A cluster of positive charge gives this target site its character, and at its center is an arginine on a helix that the starting binder met with a salt bridge, a packed aromatic ring and a backbone hydrogen bond all at once. The target is the tail assembly protein from Delepquintavirus, and the chain shown may be only one domain of it. The binder is a 94-residue minibinder.

Target sequence: MTKLHVRHGLAVGYCVSGLRGWFKMRNLDFRDFARNGIDYEEKLEHLNDALVLPMVEEAKKEQEQQSGQ

Starting binder sequence: SKLKRAEKLARKIAKLLVKYLKKEGKKYEIFPFVDKNGNIGFIAFPSEEDEEFEEEDEEDPEALKLFEQVLKNMGAVEVDDDGSLDIMIKVEDQ

Modelled complex:
């Protein structure tokens, strides 16, 4: 389970307005994303959008730092 | 570090902003964020719930200065179609 947060988009160079626009285009709840994050495998993977992949990699790096020690 | 300080400032400013907007009769849920360059921003959504202030009332001159900057920028902020808004300030090098 890979949970994406606003900080992951910012870490890879995306801006808040761009993320908000992308969520609007996809009819995804940006407020819930800002509050709780979003499950990539459940909500985003089936969209096959390359924009999400750098965020996924950043989130996986974060999980490895927390788990792989 | 500079990034951790920016995050702490962002949270302090968010508390000040919530209090200010409540006095104006506006209720927002405010999410502070810091970009990779250390700039501070806020995502604000209309809310029907009051946010409680924690008793952490230390004066922070830097947070108060930046909060004043946020207030000056709010007049230029474009309100989104769901009533939300993005506020961005540059935490510049001086």
């Amino acid at each position: 389970m890979t949970k994406l947060h606003v900080r992951h988009g910012l870490a890879v160079g995306y801006c808040v307005s761009g993320l908000r626009g992308w969520f609007k285009m996809r009819n995804l709840d940006f407020r819930d994303f800002a509050r709780n994050g979003i499950d990539y495998e459940e909500k985003l993977e089936h969209l096959n959008d390359a924009l999400v992949l750098p965020m996924v990699e950043e989130a996986k790096k974060e999980q490895e730092q927390q788990s792989g020690q | 570090s500079k990034l951790k300080r920016a995050e702490k400032l962002a949270r302090k400013i968010a508390k000040l902003l919530v209090k200010y907007l409540k006095k104006e009769g506006k209720k927002y849920e405010i999410f502070p964020f810091v970009d990779k360059n250390g700039n501070i921003g806020f995502i604000a959504f209309p809310s029907e719930e009051d946010e409680e202030f924690e008793e952490e009332d230390e004066e922070d001159p830097e947070a108060l200065k930046l909060f004043e900057q946020v207030l000056k920028n709010m007049g230029a902020v474009e309100v989104d179609d769901d009533g939300s808004l993005d506020i961005m300030i540059k935490v510049e090098d001086q």

The arginine was Arg31 of the target. Near it lay Arg20, Lys24 and Arg35, also positive, and a greasy patch formed by Val6, Leu10, Val16, Phe30 and Ala34. The starting binder answered the charge with acidic residues: Glu29 on its first strand, and Asp80, Asp81 and Asp86 towards its C-terminal end. It covered the greasy patch with Phe31, Phe33, Ile43 and Phe45 from its first two strands.

Both the structures and the outcomes below were computed, by predicting each complex and scoring its interface; nothing was measured. Each round altered the reference, meaning the best design so far, and a variant became the new reference only if it ranked higher. Before reading each outcome, try to guess it from the chemistry.

## Round 1: D80Q and S84G

This round made two substitutions in the binder's C-terminal loop, D80Q and S84G. The variant was superior by the score and became the reference. Asp80 had formed salt bridges with the target's Arg20 and Lys24, and Ser84 a hydrogen bond to Arg20. Afterwards Gln80 packed against Arg20, Gly84 had no lasting contact, and the binder's Asp82 gained a salt bridge with Arg20. Possibly the loop had more acid than it needed, but the two changes cannot be separated.

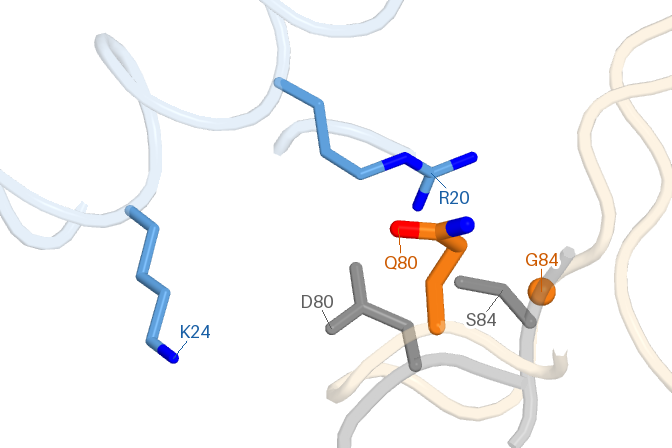
D80Q and S84G in the binder, with the old side chains in gray, the new ones in orange, and the target's Arg20 and Lys24 in blue. The close-ups each come from a single predicted structure, whose polar contacts are dashed; some don't hold up in repeat predictions, and the text doesn't count them.

## Round 2: V34I and D82S

The next pair was V34I on the first strand and D82S in the C-terminal loop. Together they were predicted to bind worse, so the reference stayed. Val34 had only brushed the target's Leu10, whereas Asp82 had held a salt bridge with Arg20. The variant's placement was not predicted with confidence, so its new contacts cannot be read. Serine carries no charge to pair with Arg20, which may have contributed.

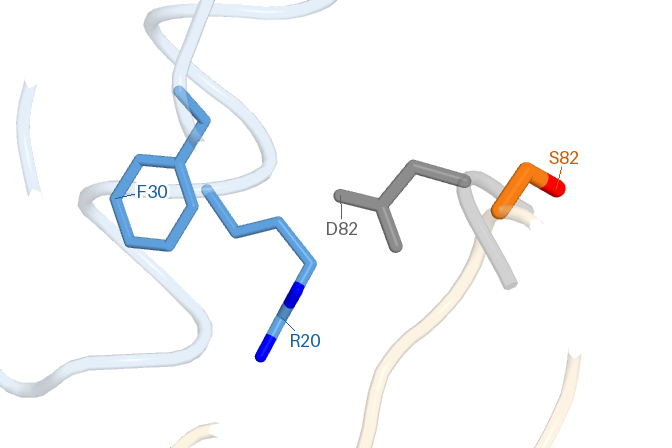
D82S in the binder, shown with the target's Arg20 and Phe30.

## Round 3: E29R and P46E

Here E29R on the first strand was joined by P46E on the second. The variant was far inferior by the score and was dropped. In the reference, Glu29 bridged the target's Arg31 and Arg35, while the backbone of Pro46 hydrogen-bonded to Arg31. No reliable docked arrangement emerged for the variant. An arginine at position 29 would put positive charge near two arginines, a likely source of repulsion, though the part played by P46E is unknown.

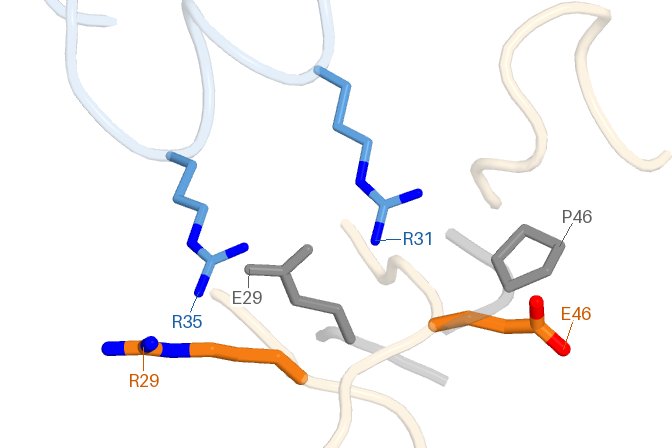
E29R and P46E in the binder, shown with the target's Arg31 and Arg35.

## Round 4: E7A

A single substitution, E7A, fell on the binder's first helix. It scored level with the reference, which was kept. Neither Glu7 nor Ala7 had a lasting contact with the target. With no partner to lose, removing this charge would be expected to matter little.

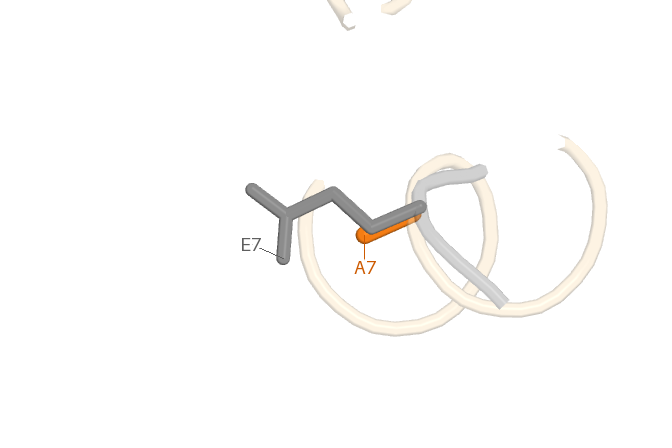
E7A on the binder's first helix, with no target residue close enough to be drawn.

## Round 5: F45Q

F45Q changed one residue on the second strand. The variant was predicted to bind worse, and the reference stood. Phe45 had packed on the target's Phe30 and Arg31; Gln45 kept only the contact with Arg31. A polar side chain is probably a poor substitute for an aromatic ring beside Phe30.

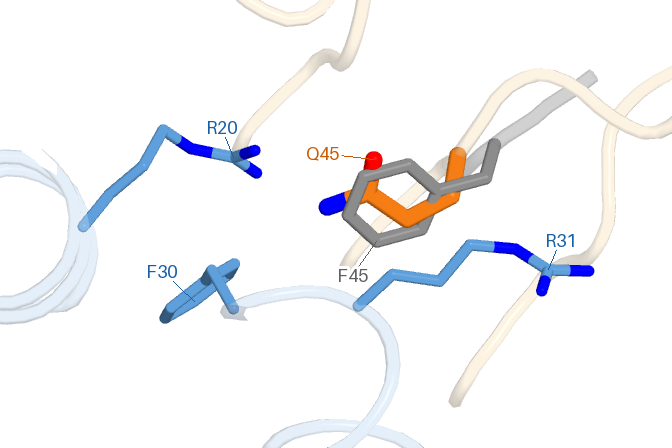
F45Q in the binder, shown with the target's Arg20, Phe30 and Arg31.

## Round 6: G41V and F53Y

This round combined G41V on the second strand with F53Y in a loop. By the score the variant was superior, and it became the new reference. Gly41 had offered no side chain to the target, while Val41 packed on Leu10. Nearby, the binder's Phe33 exchanged a contact with Val16 for one with Val6. Residue 53 had no lasting contact before or after. The added greasy surface at 41 is the likelier reason, but F53Y was never tested apart from it.

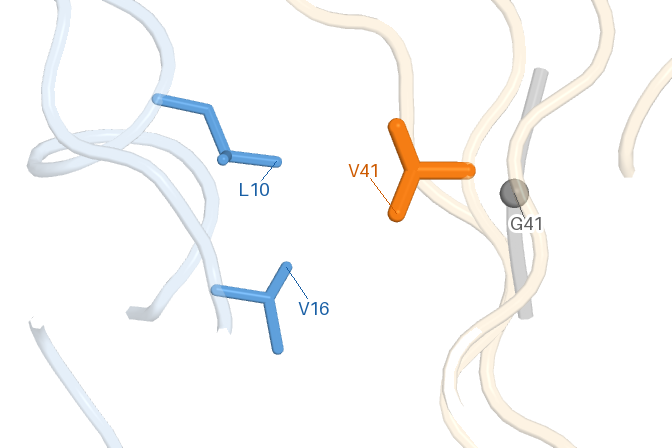
G41V in the binder, shown with the target's Leu10 and Val16.

## Round 7: F45E and Q80Y

Position 45 changed again, this time as F45E, alongside Q80Y in the C-terminal loop. The pair was predicted to bind worse, and the reference was retained. Glu45 did form salt bridges with the target's Arg20 and Arg31 and still packed on Arg31, but the contact with Phe30 was gone. Tyr80 reached Ser17 as well as Arg20. Elsewhere, the binder's Ile43 gained packing on Ala34, and the backbone of Leu85 a hydrogen bond to Arg20. The gains evidently did not make up the difference, perhaps because charge cannot replace a ring against Phe30.

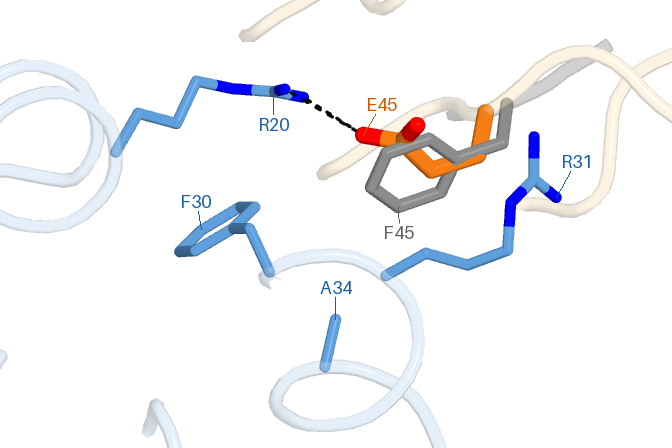
F45E in the binder, shown with the target's Arg20, Phe30, Arg31 and Ala34.

## Round 8: K8R and D35Y

K8R on the first helix came together with D35Y on the first strand. The variant was superior by the score and was carried forward as the reference. Asp35 had merely grazed the target's Leu10. Tyr35 packed on Leu10 and Cys15, and its side chain hydrogen-bonded to the backbone of Val16. Val41 also gained packing on Val16, while Phe33 lost Leu10 and Asp86 lost its packing on Val16. Residue 8 made no lasting contact either way, so tyrosine's mix of ring and hydroxyl is the more plausible cause, without being proven.

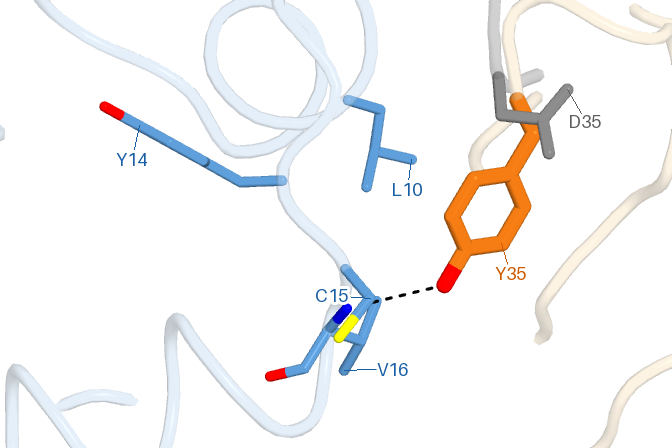
D35Y in the binder, shown with the target's Leu10, Tyr14, Cys15 and Val16.

## Round 9: I43K and F45L

Two neighbors on the second strand were replaced, I43K and F45L. The variant was predicted to bind far worse, leaving the reference in place. Ile43 had packed on the target's Val16 and Phe30, and Phe45 on Phe30 and Arg31. The prediction gave no dependable placement for the variant. A charged lysine suits a greasy patch badly, and leucine lacks the aromatic ring, but the round does not say which mattered more.

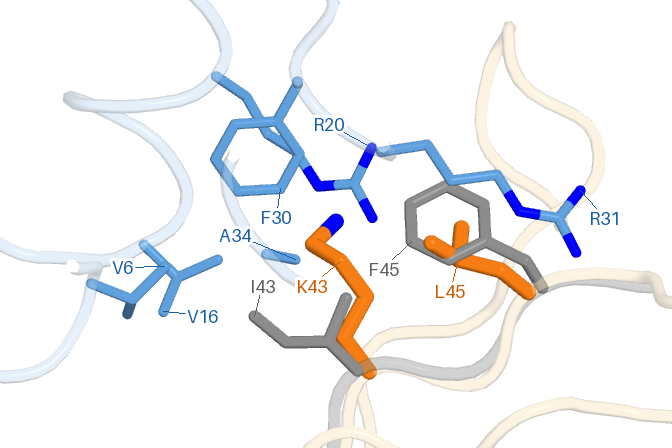
I43K and F45L, laid onto the earlier design's pose, with the target's Val6, Val16, Arg20, Phe30, Arg31 and Ala34.

## Round 10: F31V

One substitution, F31V, was made on the first strand. It was far inferior by the score, and the reference was unchanged. Phe31 had packed on the target's Ala34 and Arg35; Val31 only skimmed Ala34. Phe45 picked up contact with Ala34, but Tyr35 lost both Cys15 and its hydrogen bond to Val16. Valine is probably too small to fill the space left by phenylalanine.

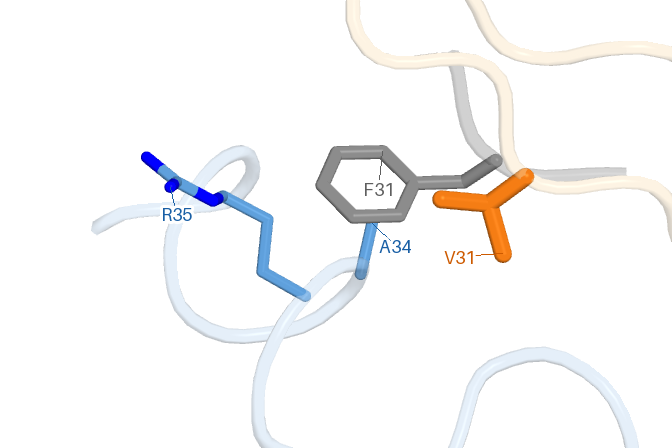
F31V in the binder, shown with the target's Ala34 and Arg35.

## Round 11: Y35K and P46L

Y35K on the first strand was paired with P46L on the second. Predicted binding was far worse, and the reference held. Lys35 kept none of the contacts Tyr35 had made with Leu10, Cys15 and Val16. Leu46 still made the backbone hydrogen bond to Arg31. There were gains: the binder's Lys36 bridged the target's Glu58, Phe45 packed on Ala34 and Asp86 on Val16, though Val41 lost Val16. Losing the tyrosine's ring and hydroxyl is the likelier problem, although P46L may have contributed.

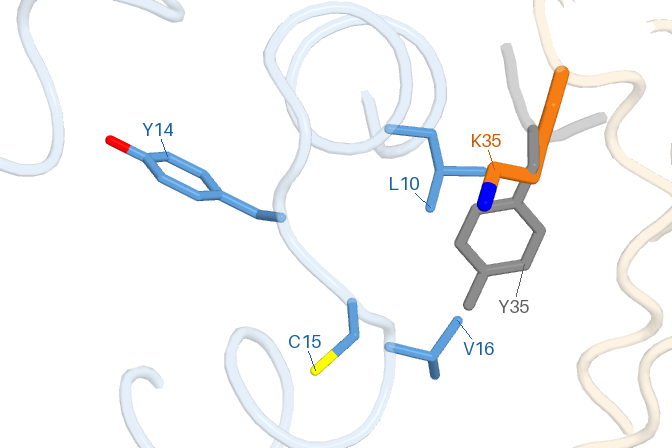
Y35K in the binder, shown with the target's Leu10, Tyr14, Cys15 and Val16.

## Round 12: F33A

F33A trimmed a large side chain on the first strand. The variant was superior by the score and became the reference. Phe33 had packed on the target's Val6 and Arg7, while Ala33 only lightly touched Val6 and Leu10. On contacts alone one would expect a loss, so they do not explain this result.

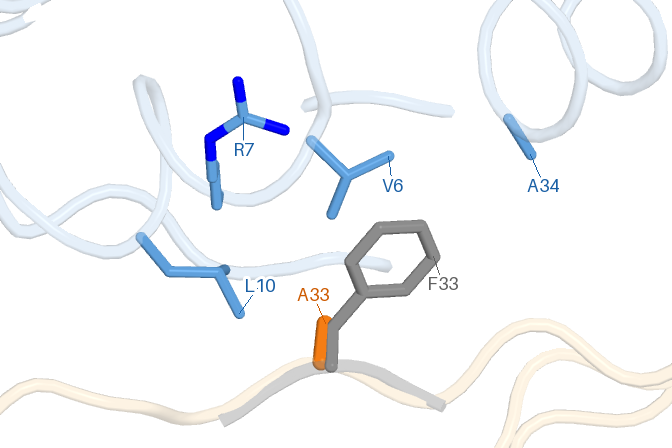
F33A in the binder, shown with the target's Val6, Arg7, Leu10 and Ala34.

## Round 13: K23E and E51P

K23E on the first helix was tried with E51P in a loop. The pair came out even with the reference, which stayed. Neither position had a lasting target contact before or after, in keeping with the small effect.

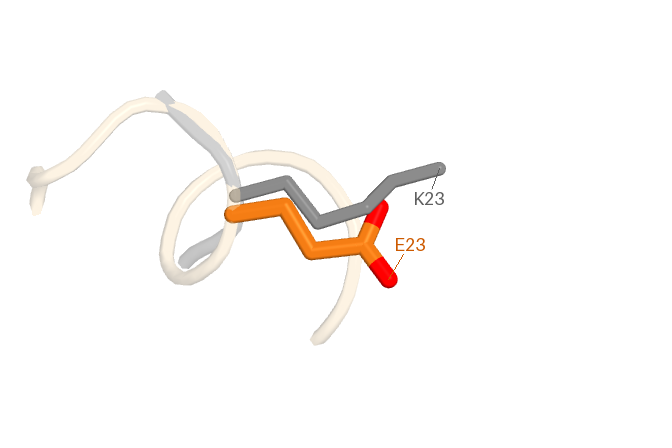
K23E on the binder's first helix, with no target residue close enough to be drawn.

## Round 14: F31V

F31V returned, now with Ala33 beside it. It was predicted to bind worse, so the reference was kept. Phe31's packing on the target's Ala34 and Arg35 shrank to slight touches from Val31. The smaller side chain again seems to cover too little, this time in a changed setting.

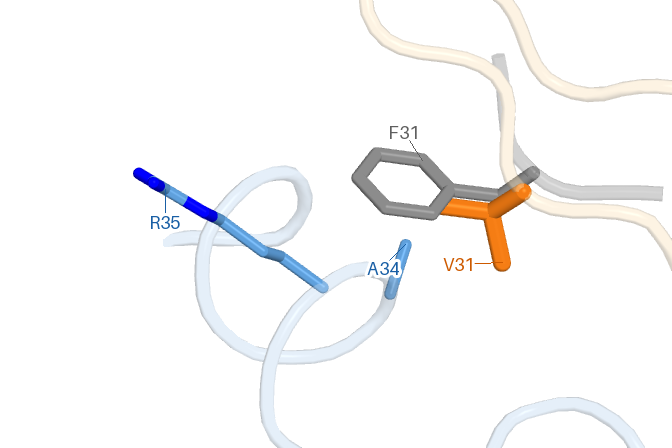
F31V in the binder, shown with the target's Ala34 and Arg35.

## Round 15: V34Y

V34Y enlarged a residue on the first strand. By the score it was inferior, and the reference stood. Val34 had just reached the target's Leu10, and Tyr34 did little more, touching Arg7 and Leu10 lightly. Ala33 gained packing on Val6 and Asp86 on Val16, but the neighboring Tyr35 lost Cys15 and its hydrogen bond to Val16. The bulkier residue may have disturbed that neighbor.

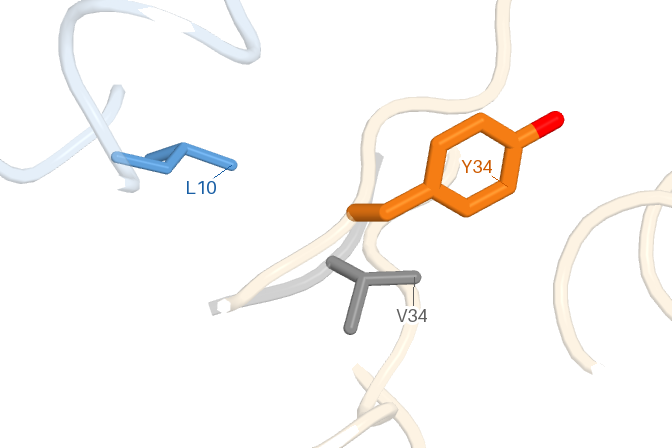
V34Y in the binder, shown with the target's Leu10.

## Round 16: K23E

This time K23E was tested alone. It proved equal to the reference, which did not change. Residue 23 had no lasting target contact as lysine or as glutamate, so even a reversal of charge there appears to be tolerated.

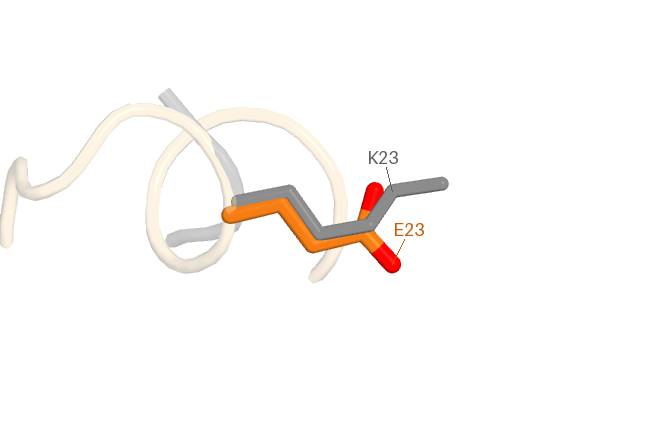
K23E on the binder's first helix, with no target residue close enough to be drawn.

## Round 17: Y35D and G84S

Y35D on the first strand and G84S in the C-terminal loop both restored residues of the starting design. The variant was predicted to bind far worse and was set aside. Asp35 barely met Leu10, and the contacts with Cys15 and Val16 disappeared. Ser84 regained a hydrogen bond to Arg20, which did not rescue the design. Aspartate has no ring to pack, a probable part of the loss, but the two changes were not separated.

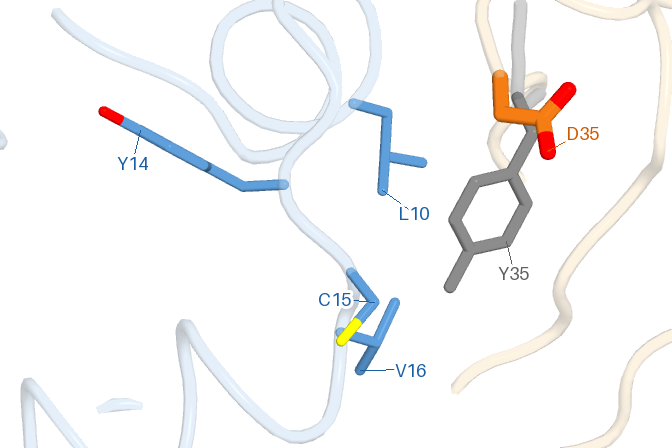
Y35D in the binder, shown with the target's Leu10, Tyr14, Cys15 and Val16.

## Round 18: E51P and E92P

Two loop residues became proline, E51P and E92P. The variant was far inferior by the score, and the reference remained. Neither position touched the target lastingly before or after, so the contacts offer no explanation. E51P had been harmless alongside K23E, which casts suspicion on E92P or on the combination.

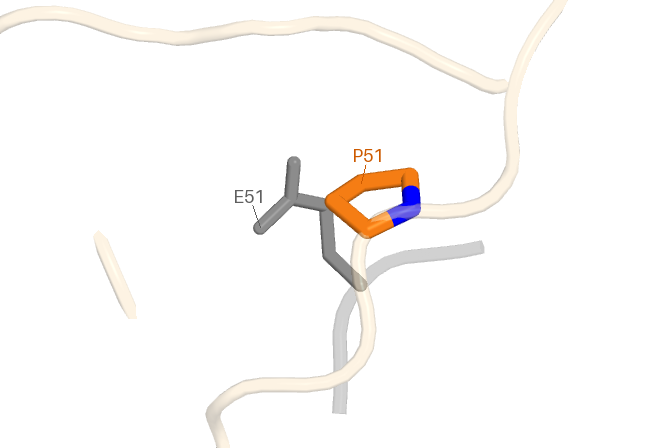
E51P in a binder loop, with no target residue close enough to be drawn.

## The final design

The best design overall was the one reached in round 12. It carries D80Q, S84G, G41V, F53Y, K8R, D35Y and F33A, and is predicted to bind far better than the start, with a confidently predicted interface.

Final binder sequence: SKLKRAERLARKIAKLLVKYLKKEGKKYEIFPAVYKNGNIVFIAFPSEEDEEYEEEDEEDPEALKLFEQVLKNMGAVEVQDDGGLDIMIKVEDQ

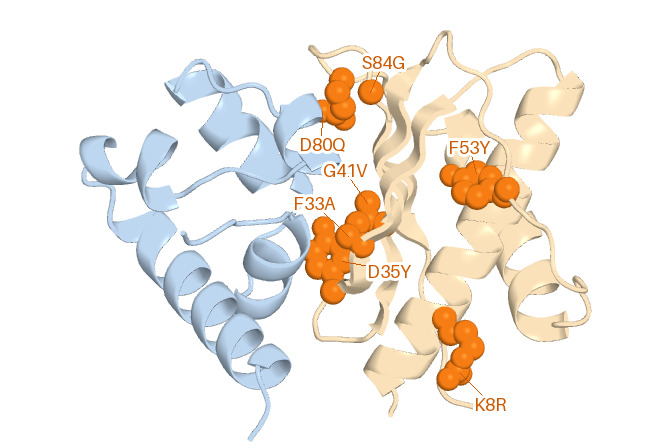
The whole final complex, with the target in pale blue, the binder in pale orange, and side chains that differ from the start as orange spheres.

## What this target wants from a binder

The predictions favor a greasy, partly aromatic face on the first two strands, edged with acid. The clearest evidence is for phenylalanine at 31, over the target's Ala34 and Arg35, since valine ranked lower in both settings. Phenylalanine at 45 is also well supported: glutamine alone was worse, and neither glutamate nor leucine helped in paired changes. Its ring sits on Phe30 and Arg31.

Tyrosine at 35 is favored for packing on Leu10 and Cys15 and bonding to the backbone of Val16. Lysine and aspartate there both coincided with large losses, though always with a second change. Greasy side chains at 41 and 43 look suitable on similar, less certain grounds. At 33, small alanine outranked phenylalanine, a reminder that more contact is not always better.

For the charged rim, the final model keeps Glu29 on Arg31 and Arg35, Asp81 on Lys24, and Asp82 and Asp86 on Arg20. Acid there makes sense, but only 29 and 82 were altered, each with a partner. More acid is not automatically better, as D80Q with S84G showed. Pro46 contributes through its backbone, and leucine kept that bond, so the side chain needed there remains open.

What to avoid, on these predictions, is positive charge facing the target's arginines, polar or charged replacements for the ring at 45, and added bulk at 34. Positions 7 and 23 seem free to vary. Prolines far from the interface still deserve caution, because a residue can matter without touching the target.